# Fitting a nanobody to a bacterial glutaredoxin

A binding site that mixes greasy side chains with polar groups poses a double problem: a binder has to cover the hydrocarbon while finding partners for any hydrogen-bonding groups it buries. Here the site spans strand, loop and helix on a glutaredoxin from a Spirochaetales bacterium. The structures and outcomes that follow are a prediction model's plausible estimates, and none has been measured.

The target: MFEQVEFTAVPGTKTEHDIAILALSTCGFCKRGMEFLQAQHFAYRFIYLDLIPPELKQKVKEEFKAKFQSSLSYPALVLDRQKMTIGFIKRQWEELLGISTEEIPEVLPSDGTEVD

The starting nanobody: QVKLQESGGGLVQPGESLTLSCAVSVRLDDINIVGWYRQAPGKQREMVASINYGGGTEYLDSVKGRFTVSRDNTKNTVKLQMNSLKPEDTAIYYCNAKALLGGELKNYWGQGTQVTVSS

Computed backbone of the complex, before any changes:
Amino acid sequence: MFEQVEFTAVPGTKTEHDIAILALSTCGFCKRGMEFLQAQHFAYRFIYLDLIPPELKQKVKEEFKAKFQSSLSYPALVLDRQKMTIGFIKRQWEELLGISTEEIPEVLPSDGTEVD
Amino acid sequence: QVKLQESGGGLVQPGESLTLSCAVSVRLDDINIVGWYRQAPGKQREMVASINYGGGTEYLDSVKGRFTVSRDNTKNTVKLQMNSLKPEDTAIYYCNAKALLGGELKNYWGQGTQVTVSS
């Protein structure tokens, strides 16, 4: 999935999941989502789709829609190539990642979906 | 379980305005996208307007400049302001929410509210 594009790997001690972040380089909620992953010590990989050729970005959008029956919005979290959510909604990211509700510094506002 | 209840439909004359409201049973902070769809007799349901978690909006081309979608997090509602209504806007209007349940993004639908613009 998404094999035609190159992701940037970010190390972390929690390596149980393949966490892929589809993002835009100018997206504040994308940054907040990745900061959340880093604070939780997850290894993840990301790509800024606004920084790759438009035809490759379009192929990623088409592949995302074909797999998940949903239009891509940013950030998108893709978990283990099987599950996803769009936007940085902290409770949804916690649910997908299997983490308990804890006191986590609020990054927010909690609205976090950006479209191109 | 997300529950949606539309209100504000009715019968109006061409050129008049209506405001539709969608009451949402969970916090809007937990909803990825809320959209308004409409279905006229004999036609397919079509997206009219949507507003996402981050405030980004999309509109059907034929309603741009006449319709405005907005969120009211205080009242936990999404509104559709419909100005300069035309007979072709006559339809049942449905609220839709996209939200995560069990690791999948699910669609939730209201029962709809009738908007009739006399011809």

Numbering is sequential along each chain, not by an antibody scheme. All mutations are in the nanobody, and each design is compared with its parent, the best design up to that point.

At the start, the nanobody's CDR1 loop uses Asp30 for a salt bridge to target Arg91 and a backbone hydrogen bond to Gln92. Its Asn32 hydrogen-bonds to target Thr85, Gln92 and the Ile86 backbone. In CDR2, Tyr53 lies against target Phe88 and Ile89 and hydrogen-bonds to the Phe88 backbone. In CDR3, Leu100 covers target Thr85, Gln92 and Leu96, while Leu105 covers Met84 and Ile86.

## The target's Ile86 strand and Phe88 loop

The first design has aspartate in place of Asn32, leucine in place of Tyr53 and tyrosine in place of Leu100. The predicted effect is strongly negative, and the model finds no reliable binding position. Aspartate lacks asparagine's hydrogen-bond donor and leucine lacks tyrosine's hydroxyl, so lost polar contacts may contribute.

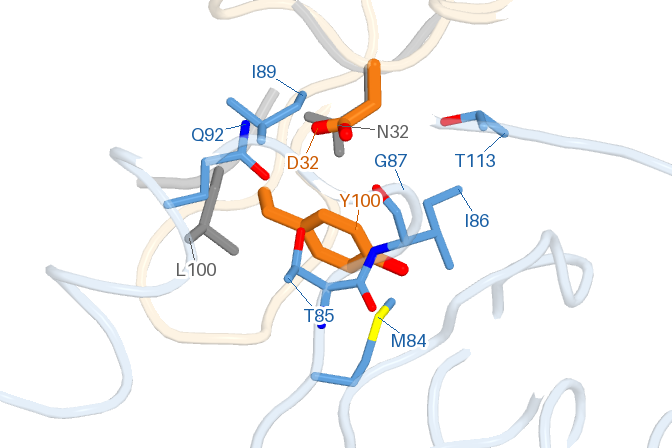
Tyr100 and Asp32, overlaid on the parent's pose near target Thr85, Ile86 and Gln92, with old side chains gray, new ones orange and target residues blue. Only one of the repeated predictions is pictured each time, with dashes for its possible hydrogen bonds; the description keeps to bonds found in a majority of the models.

Serine in place of Asp29, glutamine in place of Tyr53 and methionine in place of Leu101 are predicted to be very damaging. The complex is again uncertain. Asp29 only grazes target Ile89 and Leu101 has no steady partner, which makes the lost ring at 53 the likeliest cause.

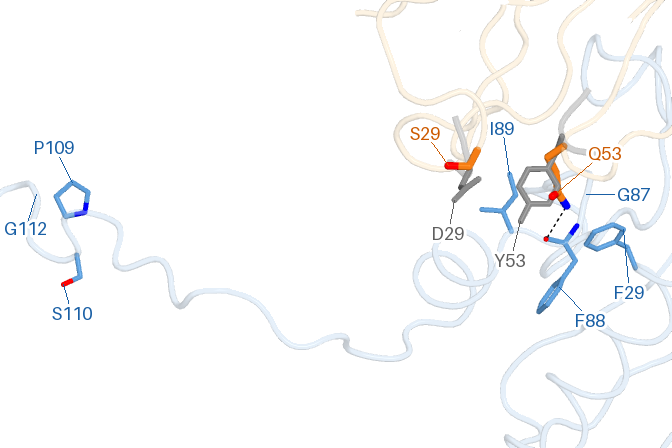
Gln53 and Ser29, with target Phe29, Phe88 and Ile89.

With glutamate in place of Tyr53, arginine in place of Gly55 and asparagine in place of Gly102, the design is far inferior by the score. No convincing pose emerges. A carboxylate seems a poor match for target Phe88 and Ile89, and replacing glycines may also strain the loops.

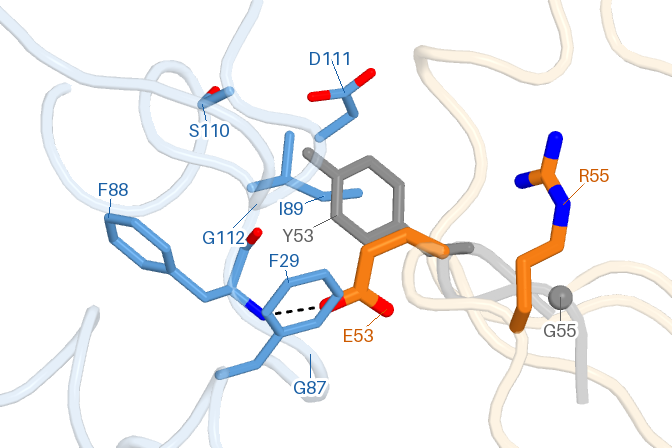
Glu53 and Arg55, with target Phe29, Phe88 and Ile89.

Next come glutamate in place of Asp29, glycine in place of Asn32 and aspartate in place of Asn52. The calculation strongly disfavors them and cannot settle on a complex. Positions 29 and 52 contribute little contact in the parent, but glycine removes the amide that ties position 32 to the target's strand and helix.

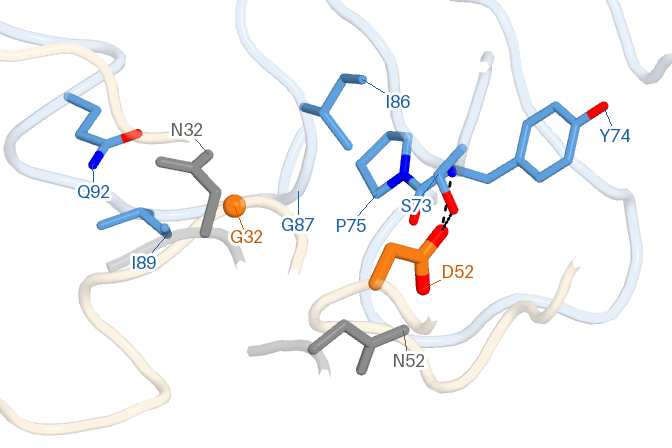
Gly32 and Asp52, with target Ser73, Ile86 and Gln92.

The modelled interface deteriorates sharply with valine in place of Tyr53, tyrosine in place of Leu100 and serine in place of Gly102. Its geometry is unreliable. Valine may be too short to cover the target's Phe88 loop, or tyrosine too bulky for the leucine's seat.

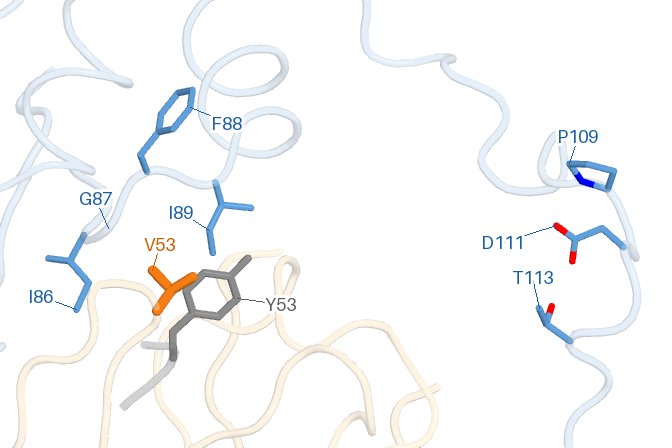
Val53, with target Ile86, Phe88 and Ile89.

## Target Ser73 and the helix around Glu95

For phenylalanine in place of Asn52, tyrosine in place of Leu101 and arginine in place of Gly102, the predicted effect is positive. Where Asn52 has no steady partner, Phe52 rests against target Ser73 and Ile86, plausibly adding useful buried surface. Tyr101 has no lasting contact, and Arg102 only brushes target Lys83 and Glu95. The nanobody's Gly103 gains a backbone-to-backbone hydrogen bond with target Met84, while Tyr53 loses its hold on Phe88. No single mutation can be credited, and all three pass into the new parent.

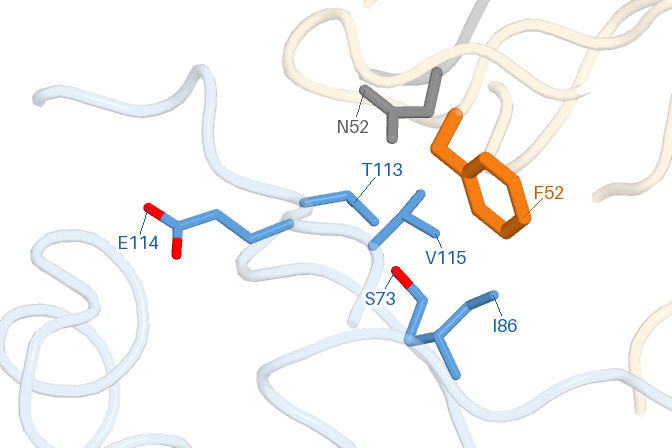
Phe52, with target Ser73 and Ile86.

Aspartate in place of Glu58, serine in place of Ala99 and glycine in place of Arg102 give a design that is inferior by the score. Yet Ser99 gains a hydrogen bond to target Gln92, and the Gly102 backbone gains one to Glu95. Position 58 has no steady contact either way, so the contacts leave the decline unexplained.

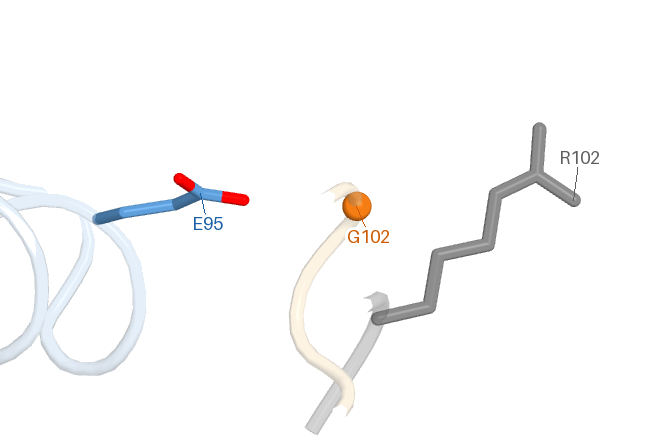
Gly102, with target Glu95.

A design with serine in place of Tyr53, threonine in place of Gly54 and tyrosine in place of Leu100 is predicted to be highly damaging. The model cannot place it with confidence. Serine offers little to cover target Ile89, and tyrosine may crowd Thr85, Gln92 and Leu96.

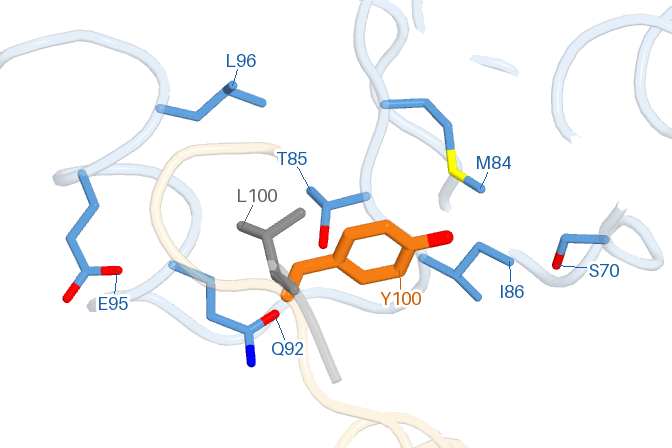
Tyr100, with target Thr85, Gln92 and Leu96.

Phenylalanine in place of Ile31, isoleucine in place of Phe52 and arginine in place of Tyr53 are heavily disfavored by the calculation. No dependable pose remains. Both CDR2 rings are gone, which probably spoils the fit to target Ile86 and Ile89.

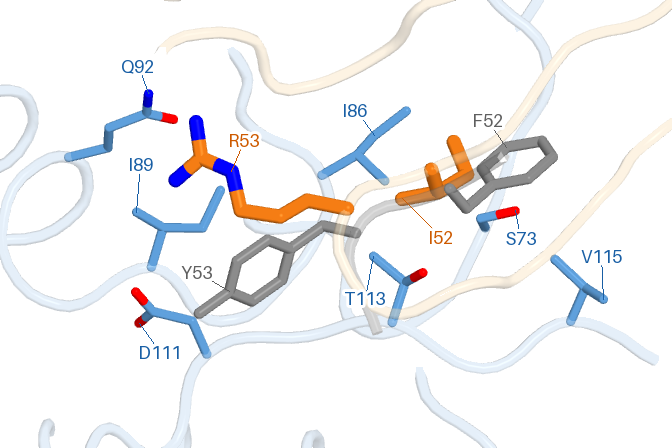
Arg53 and Ile52, with target Ser73, Ile86 and Ile89.

The predicted effect of aspartate in place of Glu58, leucine in place of Tyr101 and glycine in place of Arg102 is strongly negative. The pose becomes uncertain, although none of the replaced residues has a firm target contact. Phe52 is still present, so its ring alone evidently does not secure the complex; positions 101 and 102 may help shape CDR3.

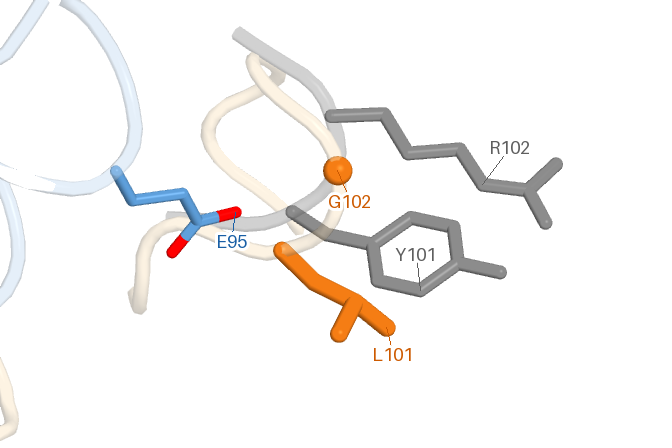
Gly102 and Leu101, overlaid on the parent's pose, with target Glu95.

With leucine in place of Phe52, serine in place of Ala99 and glycine in place of Arg102, the modelled interface deteriorates badly. The nanobody shifts, and Leu52 reaches target Ser73 but not Ile86. Ser99 and Gly102 touch the helix only lightly. Leu100 leaves target Thr85 and Gly103 loses its bond to Met84, suggesting a looser grip on the strand.

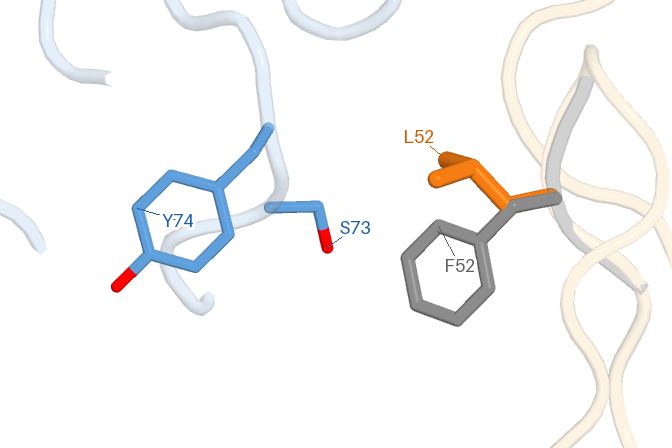
Leu52, with target Ser73 and Tyr74 and the old binder overlaid on the new pose.

Leucine in place of Asp29, histidine in place of Phe52 and aspartate in place of Gly103 prove far inferior by the score. In a shifted pose, Leu29 makes only glancing contacts and His52 merely skims target Ser73. Asp103 trades the backbone bond to target Met84 for a salt bridge to Lys83 and a backbone bond to Glu95, but it also sits near Glu95's negative charge. That repulsion and the lost packing at 52 may outweigh the gains.

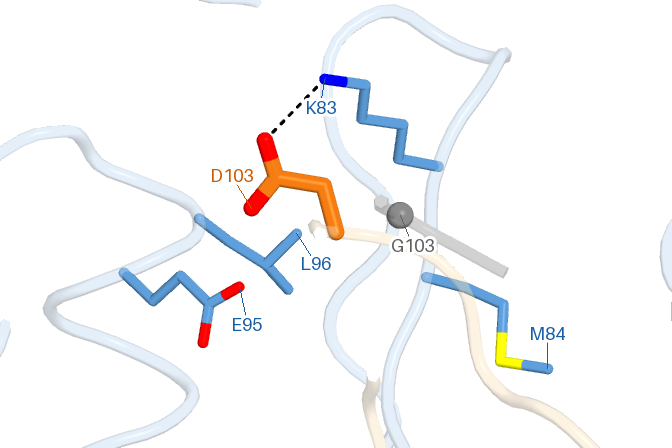
Asp103, with target Lys83, Met84, Glu95 and Leu96.

## CDR2 and the surface around target Gly87

Valine in place of Ile31, histidine in place of Tyr53 and aspartate in place of Asn107 are predicted to be highly advantageous. Where Tyr53 meets only target Ile89, His53 nestles against Phe29, Gly87 and Ile89, and the nanobody's Glu58 gains a hydrogen bond to target Ser71. Val31 still just grazes target Ile89, and Asp107 has no steady partner. Some contacts go: Ile33 with target Ile86, Leu100 with Thr85, and Gly103 with Met84. A better fit of the compact ring is a reasonable inference, though it is not tested alone. This design becomes the parent.

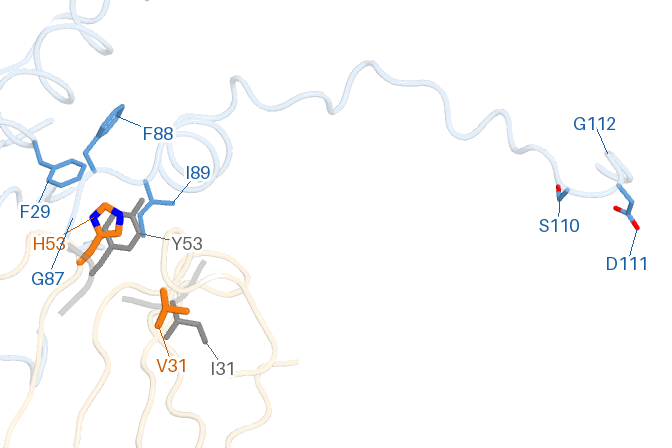
His53 and Val31, with target Phe29, Gly87 and Ile89.

The calculation strongly disfavors threonine in place of Phe52, tryptophan in place of His53 and tryptophan in place of Gly103. Trp53 extends its reach to target Tyr74 and Ile86, and Trp103 lies against Lys83, Glu95 and Leu96. But the pose moves, Thr52 has no steady contact, and Glu58 loses target Ser71. The added bulk may displace the nanobody from a better seat.

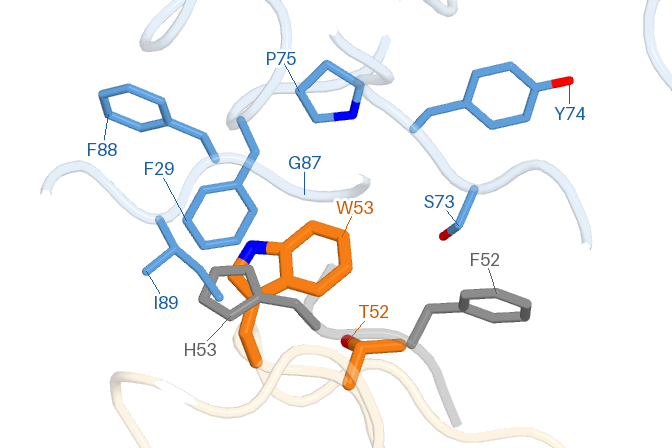
Trp53 and Thr52, with target Phe29, Ser73, Tyr74 and Ile89.

Tryptophan in place of Asp29, isoleucine in place of Asp30 and tyrosine in place of His53 have a strongly negative predicted effect. The model offers no trustworthy complex. Tyrosine at 53 is compatible with a pose in earlier parents, so suspicion also falls on CDR1, where hydrophobic replacements could disturb Asp30's backbone bond to target Gln92.

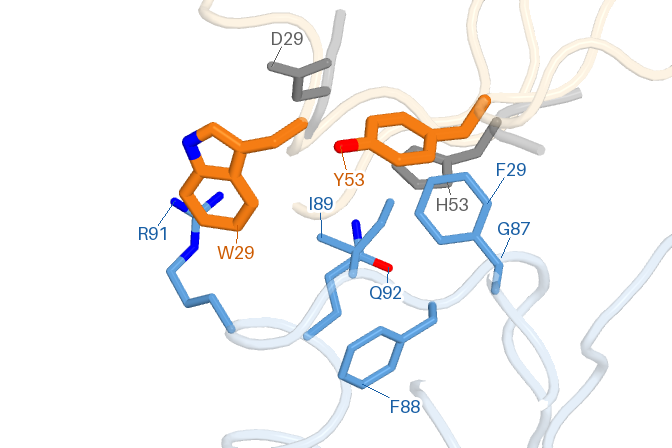
Tyr53 and Trp29, overlaid on the parent's pose, with target Phe29, Ile89 and Arg91.

The modelled interface deteriorates greatly with isoleucine in place of Val31, leucine in place of Phe52 and tyrosine in place of His53. Leu52 again misses target Ile86, and Tyr53 meets Phe88 and Ile89 but gives up Phe29 and Gly87. Glu58 loses its bond to target Ser71, and the nanobody's Arg27 approaches the like-charged target Arg91. Ile33 and Leu100 recover their strand contacts, apparently too little to compensate.

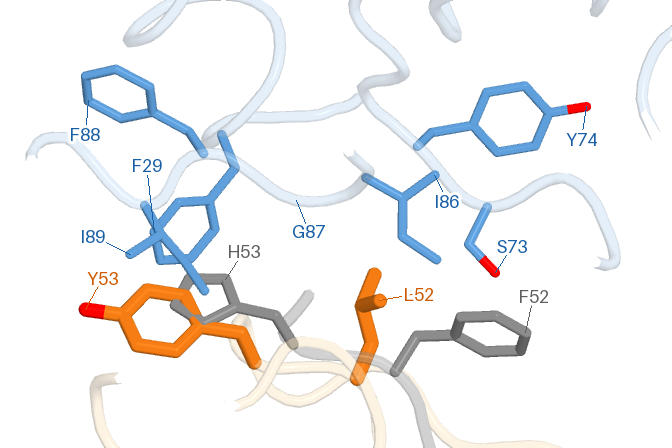
Tyr53 and Leu52, with target Ser73, Ile86, Phe88 and Ile89.

Leucine in place of Asn32, serine in place of Phe52 and arginine in place of His53 are predicted to be severely damaging. No credible pose is found. Leucine cannot reproduce the amide's hydrogen bonds and both CDR2 rings disappear, so any of the three could be responsible.

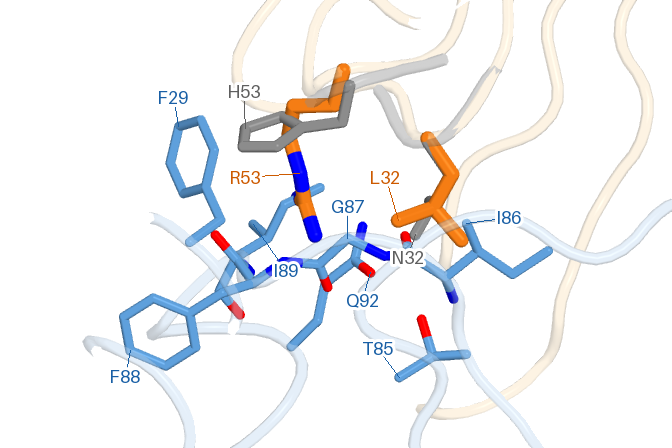
Arg53 and Leu32, overlaid on the parent's pose, with target Phe29, Thr85, Ile89 and Gln92.

## The whole interface

The best design carries Val31, Phe52, His53, Tyr101, Arg102 and Asp107. It is far superior to the start by the score, and its interface is modelled with confidence.

Its sequence: QVKLQESGGGLVQPGESLTLSCAVSVRLDDVNIVGWYRQAPGKQREMVASIFHGGGTEYLDSVKGRFTVSRDNTKNTVKLQMNSLKPEDTAIYYCNAKALYRGELKDYWGQGTQVTVSS

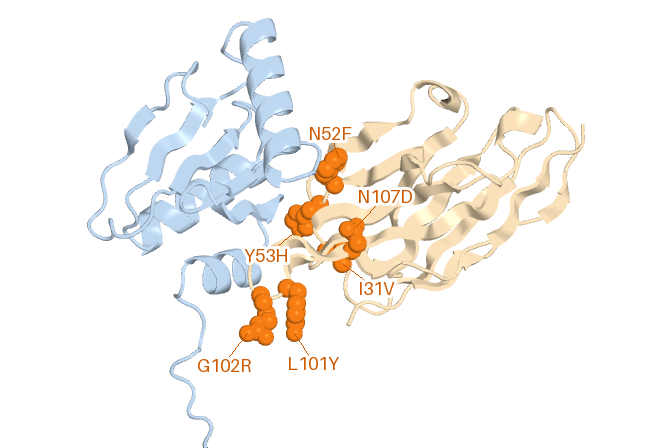
The final complex, with the target pale blue, the nanobody pale orange and side chains that differ from the start as orange spheres.

Because the mutations come in groups, the lessons for single positions are inferences. The predictions favor an amide at nanobody position 32, bonded to target Thr85, Gln92 and the Ile86 backbone, with the Asp30 backbone also engaging Gln92. In CDR2 they favor phenylalanine at 52 against target Ser73 and Ile86, a compact histidine at 53 against Phe29, Gly87 and Ile89, and glutamate at 58 reaching Ser71. In CDR3, leucines at 100 and 105 cover target Gln92 and Met84, and Tyr101 and Arg102 seem worth keeping despite their scant contact.

The calculations disfavor designs that remove the amide at 32, drop the ring at 52 or 53, put tyrosine at 100, or replace Gly103 with an acidic or bulky residue. Extra contacts alone are a poor guide: the predictions favor side chains that fit while leaving the rest of the nanobody well seated.